# Substitutions in a minibinder against a bacterial acetyltransferase

Target acetyltransferase: MQNTIIQKAVNKDLNSILEITKDALNAMKTMNFHQWDENYPNEIVFQEDIQAQELYVFKENDEILGFICINEKFKPEFYKQVIFNKNYDDKAFYLHRLAVKQNAKGKGVAQKLLNFCENFALENHKASLRADTHSKNFPMNSLFKKLDFNFCGNFDIPNYQDPFLAYEKILNQKAF

Starting binder, 71 residues: MKAEEEKEILEILRKFVENPEDPKFIEEAGKYVQEVYEDYVEGKLKYKPTEEDEEILDDAIILFYGNDAVI

In silico complex, binder last:
């Protein structure tokens, strides 16, 4: 029987997180785009995520298969041209640094991590999730679309050739 | 690429979407899935995809890289 859990990352998880990140960089090369590199996300970034208790890991039988960071942090200079629903600017969580282990294909880990973040946001009285990804990250862009995230515009990051795409999902849809 | 070839590739992707664990269909889809999907989102396909074709394209890119694919 498979044992799965999503829980806060701890320091002993760091090497597994870094190994998944390294494989993610290689996969991006295969898809001919560079969202991440050697400088970001690095060990220091993940150590800070863990210390802040903002990084969550998906485990199956004690093996880490993926992770995501969720917090209230964002870079305002990147989002000036992005159109989020302004009524939720103080009621949003931001998603960062999602990756899934390469040989965990077909297990729905990214979707399960995103579903966890939706429930986590609702439990913390947030009304939306906000995220962005590289425009050529077609699997992630398609997943956001499939999970009913709304496209909110694109933006440029200095020294990146292609734009990033921003998304928002409004969570309290059962209100009358 | 010609519109007829794009239609044939969409049929290849459909078979993969219907049989995502079959090594034969995985191998064949892998030859085309990224390039065709990129052409699709950039509006470069010669063949105009139907609504069903668009769903197949979205499902194929997610399934081939997994909705667990790196990002």
């Amino acid at each position: 029987m498979q044992n799965t859990i999503i829980q806060k990352a701890v320091n002993k998880d760091l090497n597994s997180i870094l190994e998944i990140t390294k494989d993610a960089l290689n996969a991006m090369k295969t898809m001919n785009f560079h969202q991440w590199d050697e400088n970001y996300p690095n060990e220091i970034v993940f150590q800070e995520d863990i210390q802040a208790q903002e990084l969550y890991v998906f485990k199956e039988n004690d093996e880490i298969l993926g992770f995501i960071c969720i917090n209230e942090k964002f870079k305002p200079e990147f989002y000036k041209q992005v159109i989020f629903n302004k009524n939720y600017d103080d009621k949003a969580f931001y998603l960062h640094r999602l990756a899934v282990k390469q040989n965990a294909k077909g297990k729905g880990v990214a979707q399960k991590l995103l579903n966890f973040c939706e429930n986590f946001a609702l439990e913390n009285h947030k009304a939306s999730l906000r995220a962005d990804t590289h425009s050529k990250n077609f699997p992630m862009n398609s997943l956001f679309k499939k999970l009913d995230f709304n496209f909110c515009g694109n933006f440029d990051i200095p020294n990146y050739q292609d734009p990033f795409l921003a998304y928002e999902k409004i969570l309290n849809q059962k209100a009358f | 690429m010609k519109a007829e070839e794009e239609k044939e590739i969409l049929e290849i992707l459909r078979k993969f979407v219907e049989n995502p664990e079959d090594p034969k269909f995985i191998e064949e889809a892998g030859k085309y899935v990224q390039e065709v999907y990129e052409d699709y989102v950039e509006g470069k396909l010669k063949y105009k995809p139907t609504e069903e074709d668009e769903e197949i394209l979205d499902d194929a890119i997610i399934l081939f890289y997994g909705n667990d694919a790196v990002i």

The target site includes a loop spanning K101 to G108, strands carrying L95 to V100 and A131 to T133, and helical surfaces around M31 and from F138 to K146. All structures and outcomes here are model predictions, not experimental results.

Each candidate alters the working design, the best binder so far, and is compared with it.

## A69V + V70I

These binder loop residues have no assignable contacts, because the starting design cannot be placed reliably. Does A69V + V70I bind more poorly?

No, predicted binding is comparable. The placement stays uncertain, so contacts offer no explanation.

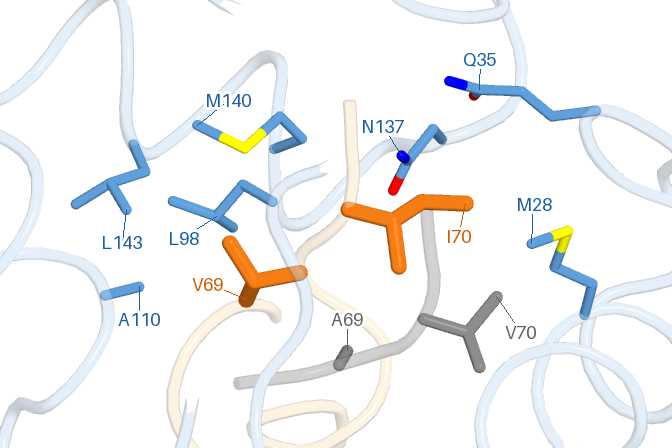
A69V + V70I near target M28, L98 and M140, with the old binder overlaid on the new pose (old side chains gray, new orange, target blue). Dashes in these pictures mark polar contacts in a single prediction; the description keeps to bonds found in a majority of the models.

## D68A + A69P

Binder D68 ends helix 3 and, like A69, has no known partner. How would D68A + A69P change the interaction?

It likely wouldn't. Removing a charge and stiffening the loop still yields no reliable binding geometry.

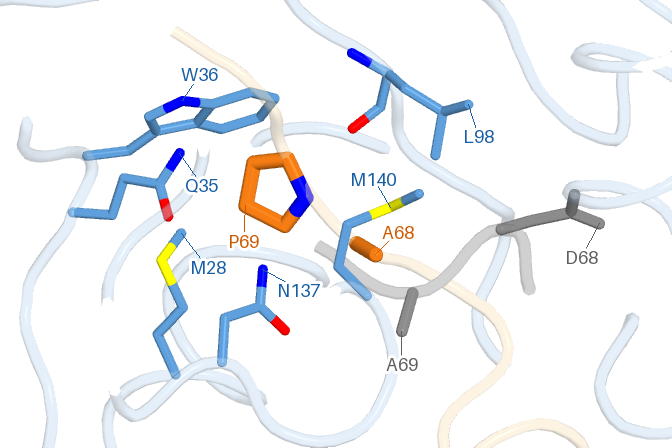
D68A + A69P near target Q35, W36 and N137.

## Q34M + N67D

Binder Q34 in helix 2 and N67 in helix 3 also lack defined contacts. Could Q34M + N67D boost affinity?

Yes, predicted binding improves, and both substitutions are kept. M34 rests against target M31 and F138, while D67 meets target V100 and K105 and hydrogen-bonds to the G106 backbone. Either the hydrophobic contact or the new charge could be responsible.

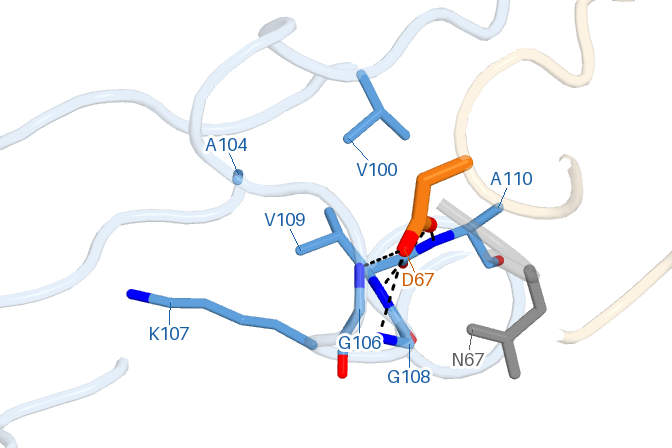
N67D near target V100, G106 and A110.

## M34L + G66E

Binder M34 touches target M31 and F138, while G66, in helix 3, only grazes target A110 and P139. Is M34L + G66E an upgrade or a downgrade?

A predicted upgrade, and it becomes the working design. L34 keeps target F138, and E66 hydrogen-bonds to the backbone of target G106 and G108, as binder D67 gives up its G106 bond. Backbone NH groups plausibly welcome the carboxylate, though L34 may also contribute.

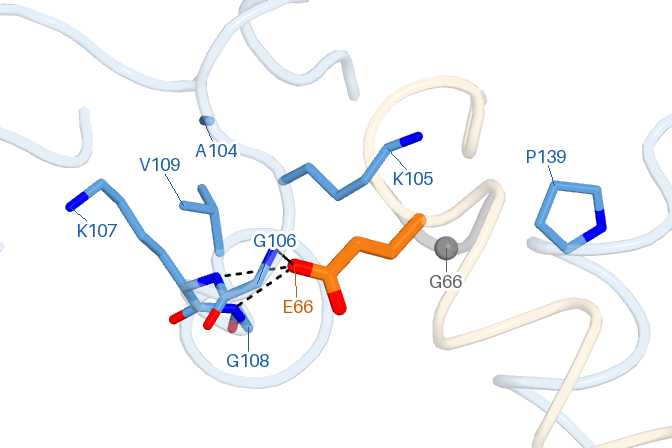
G66E beside target K105, G106 and G108.

## D68G

Binder D68 lies against target M31 and hydrogen-bonds to target Q102. What does D68G do to complex formation?

Complex formation is predicted to be strongly favoured, and D68G is carried forward. The G68 backbone bonds to target N137, and binder E66 gains contacts with target V100 and A110. Glycine's flexibility probably lets the end of the helix settle into the site.

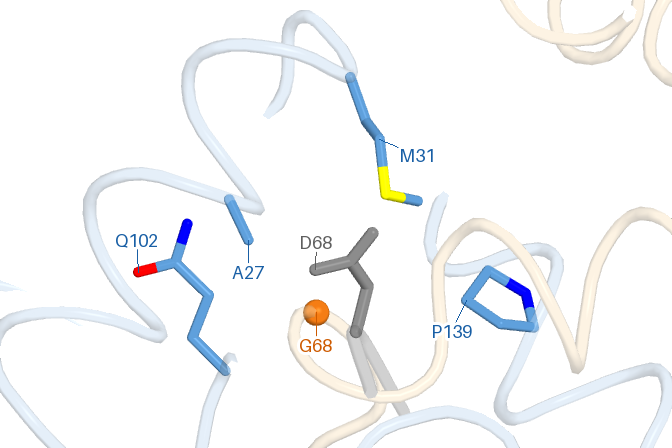
D68G near target M31, Q102 and P139.

## E38H + V41R

Binder E38 and V41, in helix 2, both touch target F138. Is E38H + V41R harmful or helpful?

Harmful, the prediction suggests. Both new residues still reach F138, but binder D58 loses a hydrogen bond to target S142, and binder D67 its salt bridge to target K105. Neither substitution can be singled out.

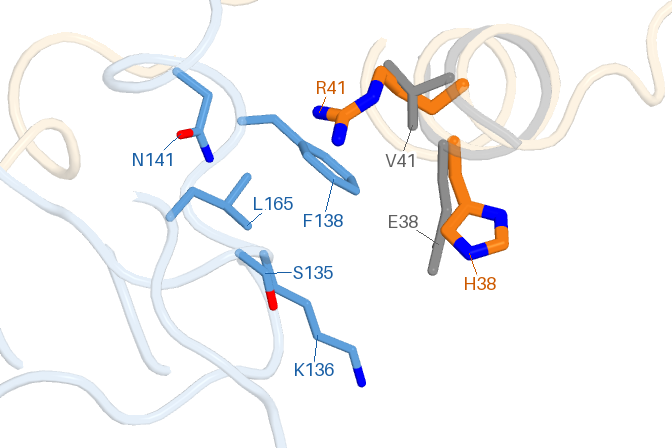
E38H + V41R near target K136, F138 and N141.

## L57M + A69L

Binder L57, in helix 3, makes no lasting contact, while A69 touches target P139 and M140. Is a colleague right to expect poorer binding from L57M + A69L?

Yes, predicted binding is weaker. M57 stays uninvolved, and L69 adds target A110 and L143, but binder E66 loses its bonds to target V109 and A110. Leucine may crowd the glutamate.

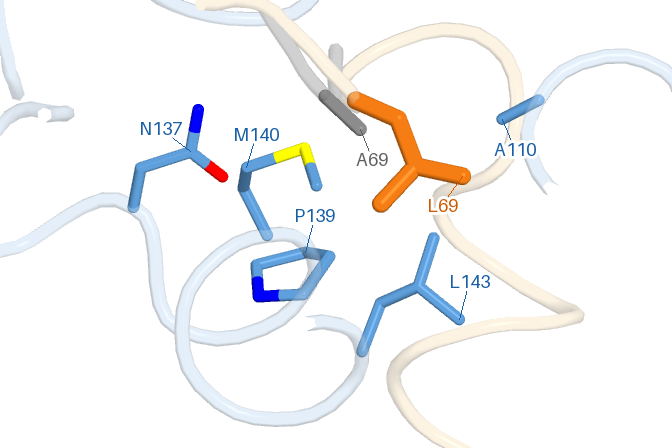
A69L among target A110, P139, M140 and L143.

## I71F

The binder's last residue, I71, nestles among target L95, H96, L98, A131, M140 and F144, pairing its backbone with target R97 and L98. How would I71F change the interaction?

It is predicted to weaken it greatly. F71 lies instead against target Y40 and I157, with a backbone bond to target D132. The rigid ring apparently does not fit the original pocket.

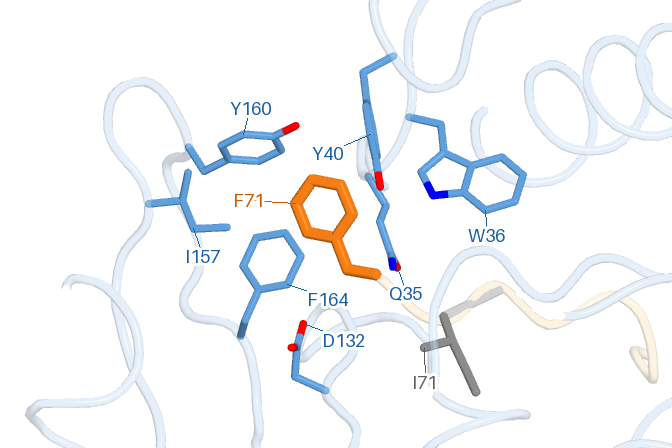
I71F near target Y40, D132 and I157.

## E38W + E66D

Binder E38 touches target F138. Binder E66 contacts target V100, K105 and A110 and bonds to the backbone of G106, V109 and A110. Could E38W + E66D boost affinity?

No, predicted binding drops sharply. W38 keeps F138, but binder V41 loses it. D66 bonds to target G108, V109 and A110, missing G106. Both tryptophan's bulk and aspartate's shorter reach may shift the binder.

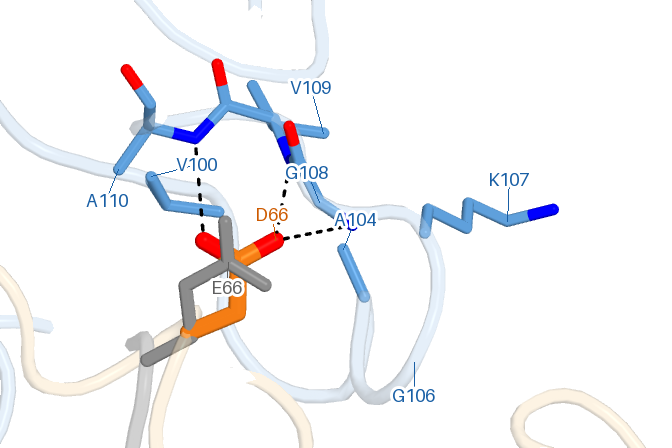
E66D beside target G108, V109 and A110.

## D59F + E66D

Binder D59, in helix 3, forms a salt bridge with target K146, while E66 grips the target's G106 loop. Is D59F + E66D an upgrade or a downgrade?

A large predicted downgrade. F59 touches K146 without pairing its charge, and D66 bonds only to target V109. Either loss could matter.

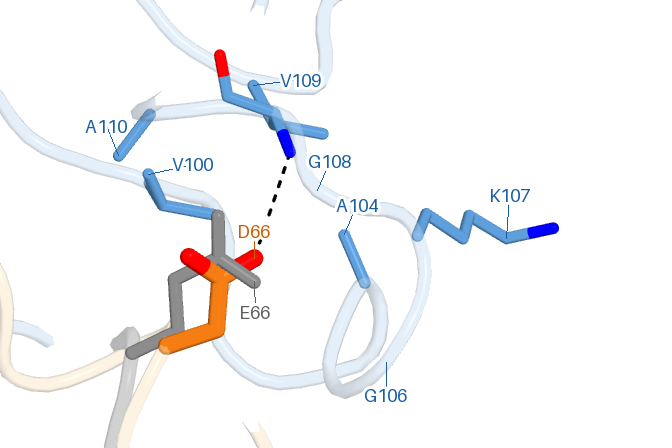
E66D near target V100, G106 and V109.

## E66I

Binder E66 bonds to the backbone of target G106, V109 and A110. What does E66I alone do to complex formation?

Complex formation is predicted to be strongly disfavoured. I66 touches target A110 and P139, but its side chain cannot hydrogen-bond. Hydrophobic contact seems a poor replacement for the carboxylate.

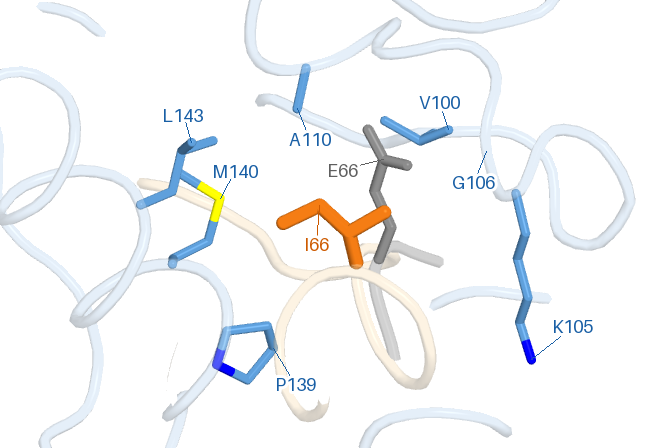
E66I near target G106, A110 and P139.

## E66K

Binder E66 presents a negative charge to that same stretch of target backbone. Is E66K harmful or helpful?

Very harmful, by prediction. K66 lies against target K105 and G106 without the hydrogen bonds, and binder D67 loses its salt bridge to K105. A positive group probably suits neither the backbone NH groups nor the nearby lysine.

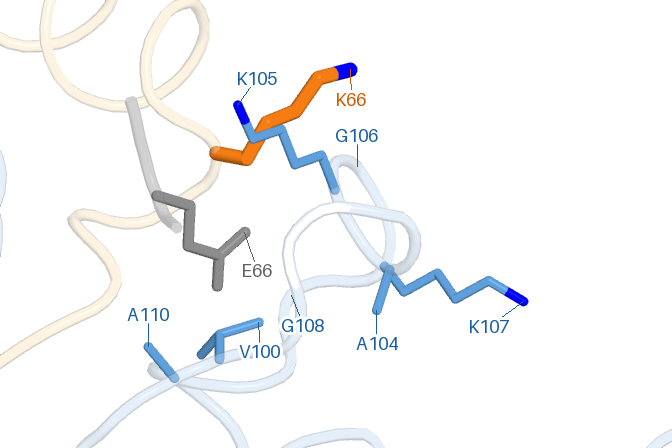
E66K beside target K105 and G106.

## D67N + A69L

Binder D67 touches target Q102 and pairs with K105, while binder A69 meets target P139 and M140. Is it true that D67N + A69L binds more poorly?

Yes, modelled binding is weaker. N67 keeps only Q102. L69 again reaches target A110 and L143 as binder E66 loses its hold on A110, which supports the idea of crowding.

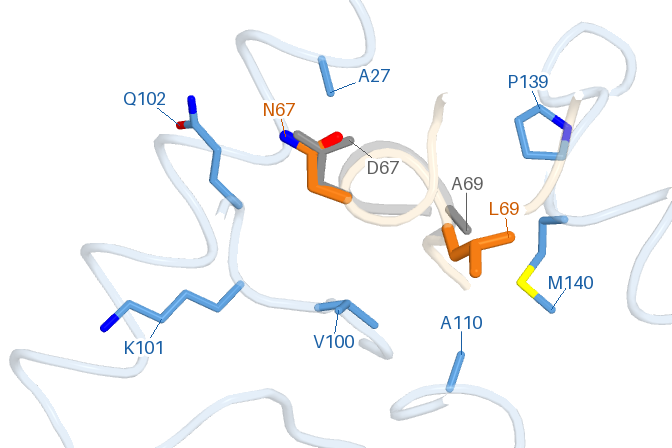
D67N + A69L near target Q102, A110 and P139.

## D59E + E66I

Binder D59 pairs with target K146, and E66 holds the target's G106 loop. How would D59E + E66I change the interaction?

It is expected to weaken it greatly. E59 preserves the salt bridge, while I66 merely rests on target A110 and P139. Given its result alone, E66I is the likely cause.

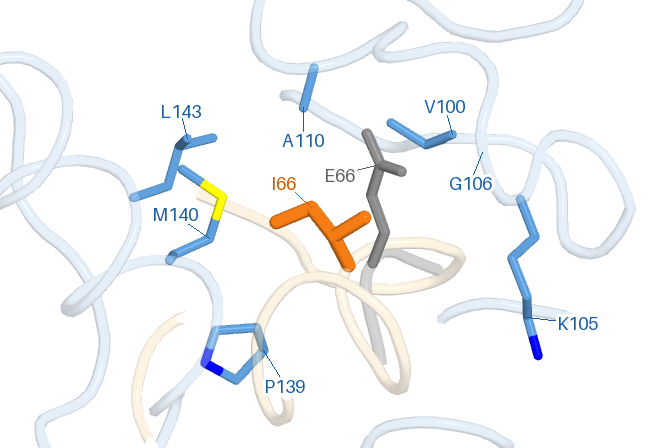
E66I near target K105, A110 and P139.

## E38D + E66M

Binder E38 leans on target F138, and E66 bonds to the target backbone. Could E38D + E66M raise affinity?

No, computed binding falls steeply. D38 retains F138, while M66 turns to target A110, P139 and L143. Length without a carboxylate appears insufficient, though E38D may share the blame.

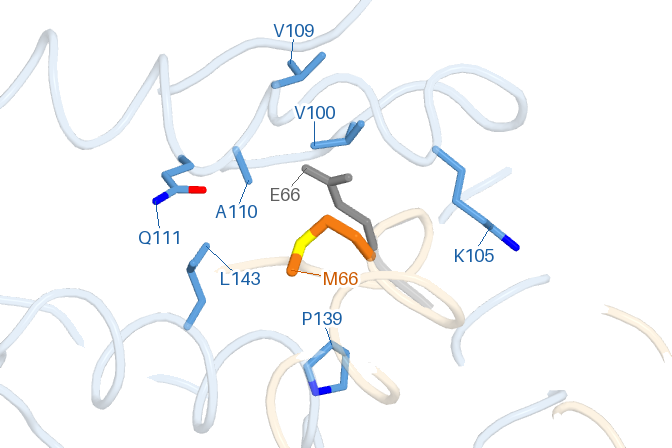
E66M near target A110, P139 and L143.

## Y65V

Binder Y65, in helix 3, contacts target M31 and P139. Is Y65V an upgrade or a downgrade?

A large predicted downgrade. The binder can no longer be placed reliably, so the contacts of V65 are unknown. Valine may be too small to span those residues, and it favours helices poorly.

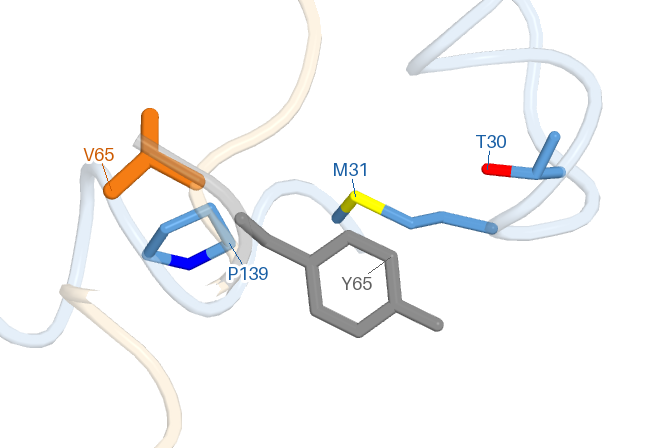
Y65V near target T30, M31 and P139, overlaid on the working design's pose.

## E38D

Binder E38 rests against target F138. What does E38D alone do to complex formation?

Complex formation is predicted to be disfavoured. The shorter D38 still touches F138, so the contacts do not explain the decline.

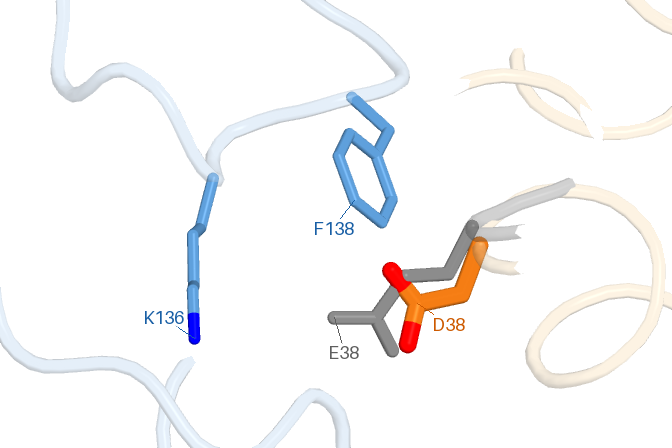
E38D beside target K136 and F138.

## D67N

Binder D67 touches target Q102 and forms a salt bridge with target K105. Is D67N alone harmful or helpful?

Neither, apparently: predicted binding stays level, and the working design keeps D67. N67 touches both residues without the salt bridge, so the charge seems dispensable here. This points to A69L as the liability in D67N + A69L.

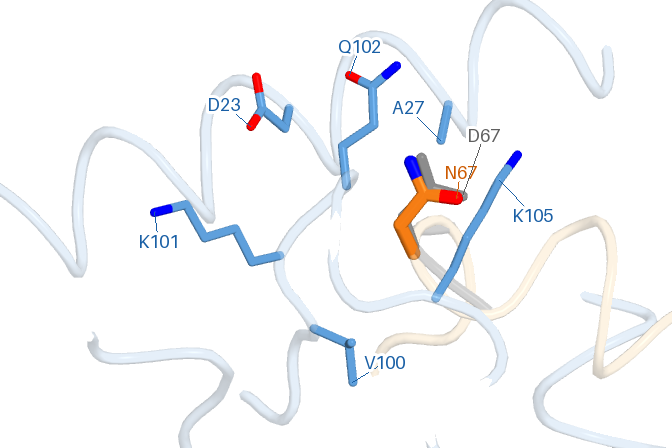
D67N beside target Q102 and K105.

## Q34L + G66E + N67D + D68G

The best design carries these substitutions relative to the start. It is predicted to bind far better, with a confidently modelled interface.

Final binder: MKAEEEKEILEILRKFVENPEDPKFIEEAGKYVLEVYEDYVEGKLKYKPTEEDEEILDDAIILFYEDGAVI

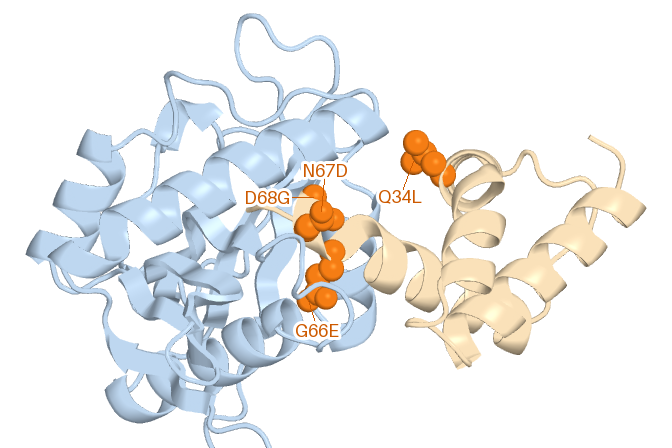
The final complex, with the target pale blue, the binder pale orange and side chains that differ from the start as orange spheres.

## What this target wants

The predictions favour glutamate at binder position 66, where its charge and reach appear to suit the backbone of target G106, V109 and A110. They also favour glycine at 68, tyrosine at 65 against target M31 and P139, and isoleucine at 71 in the hydrophobic pocket. Binder L34, Y37, E38 and V41 surround target F138, while the acidic binder residues D58 and D59 pair with target K145 and K146. Position 67 accepts aspartate or asparagine.

The predictions argue against hydrophobic or positive side chains at binder position 66, phenylalanine at 71, valine at 65 and aspartate at 38. Aspartate at 66 and leucine at 69 also look unfavourable, although each appears only alongside another substitution.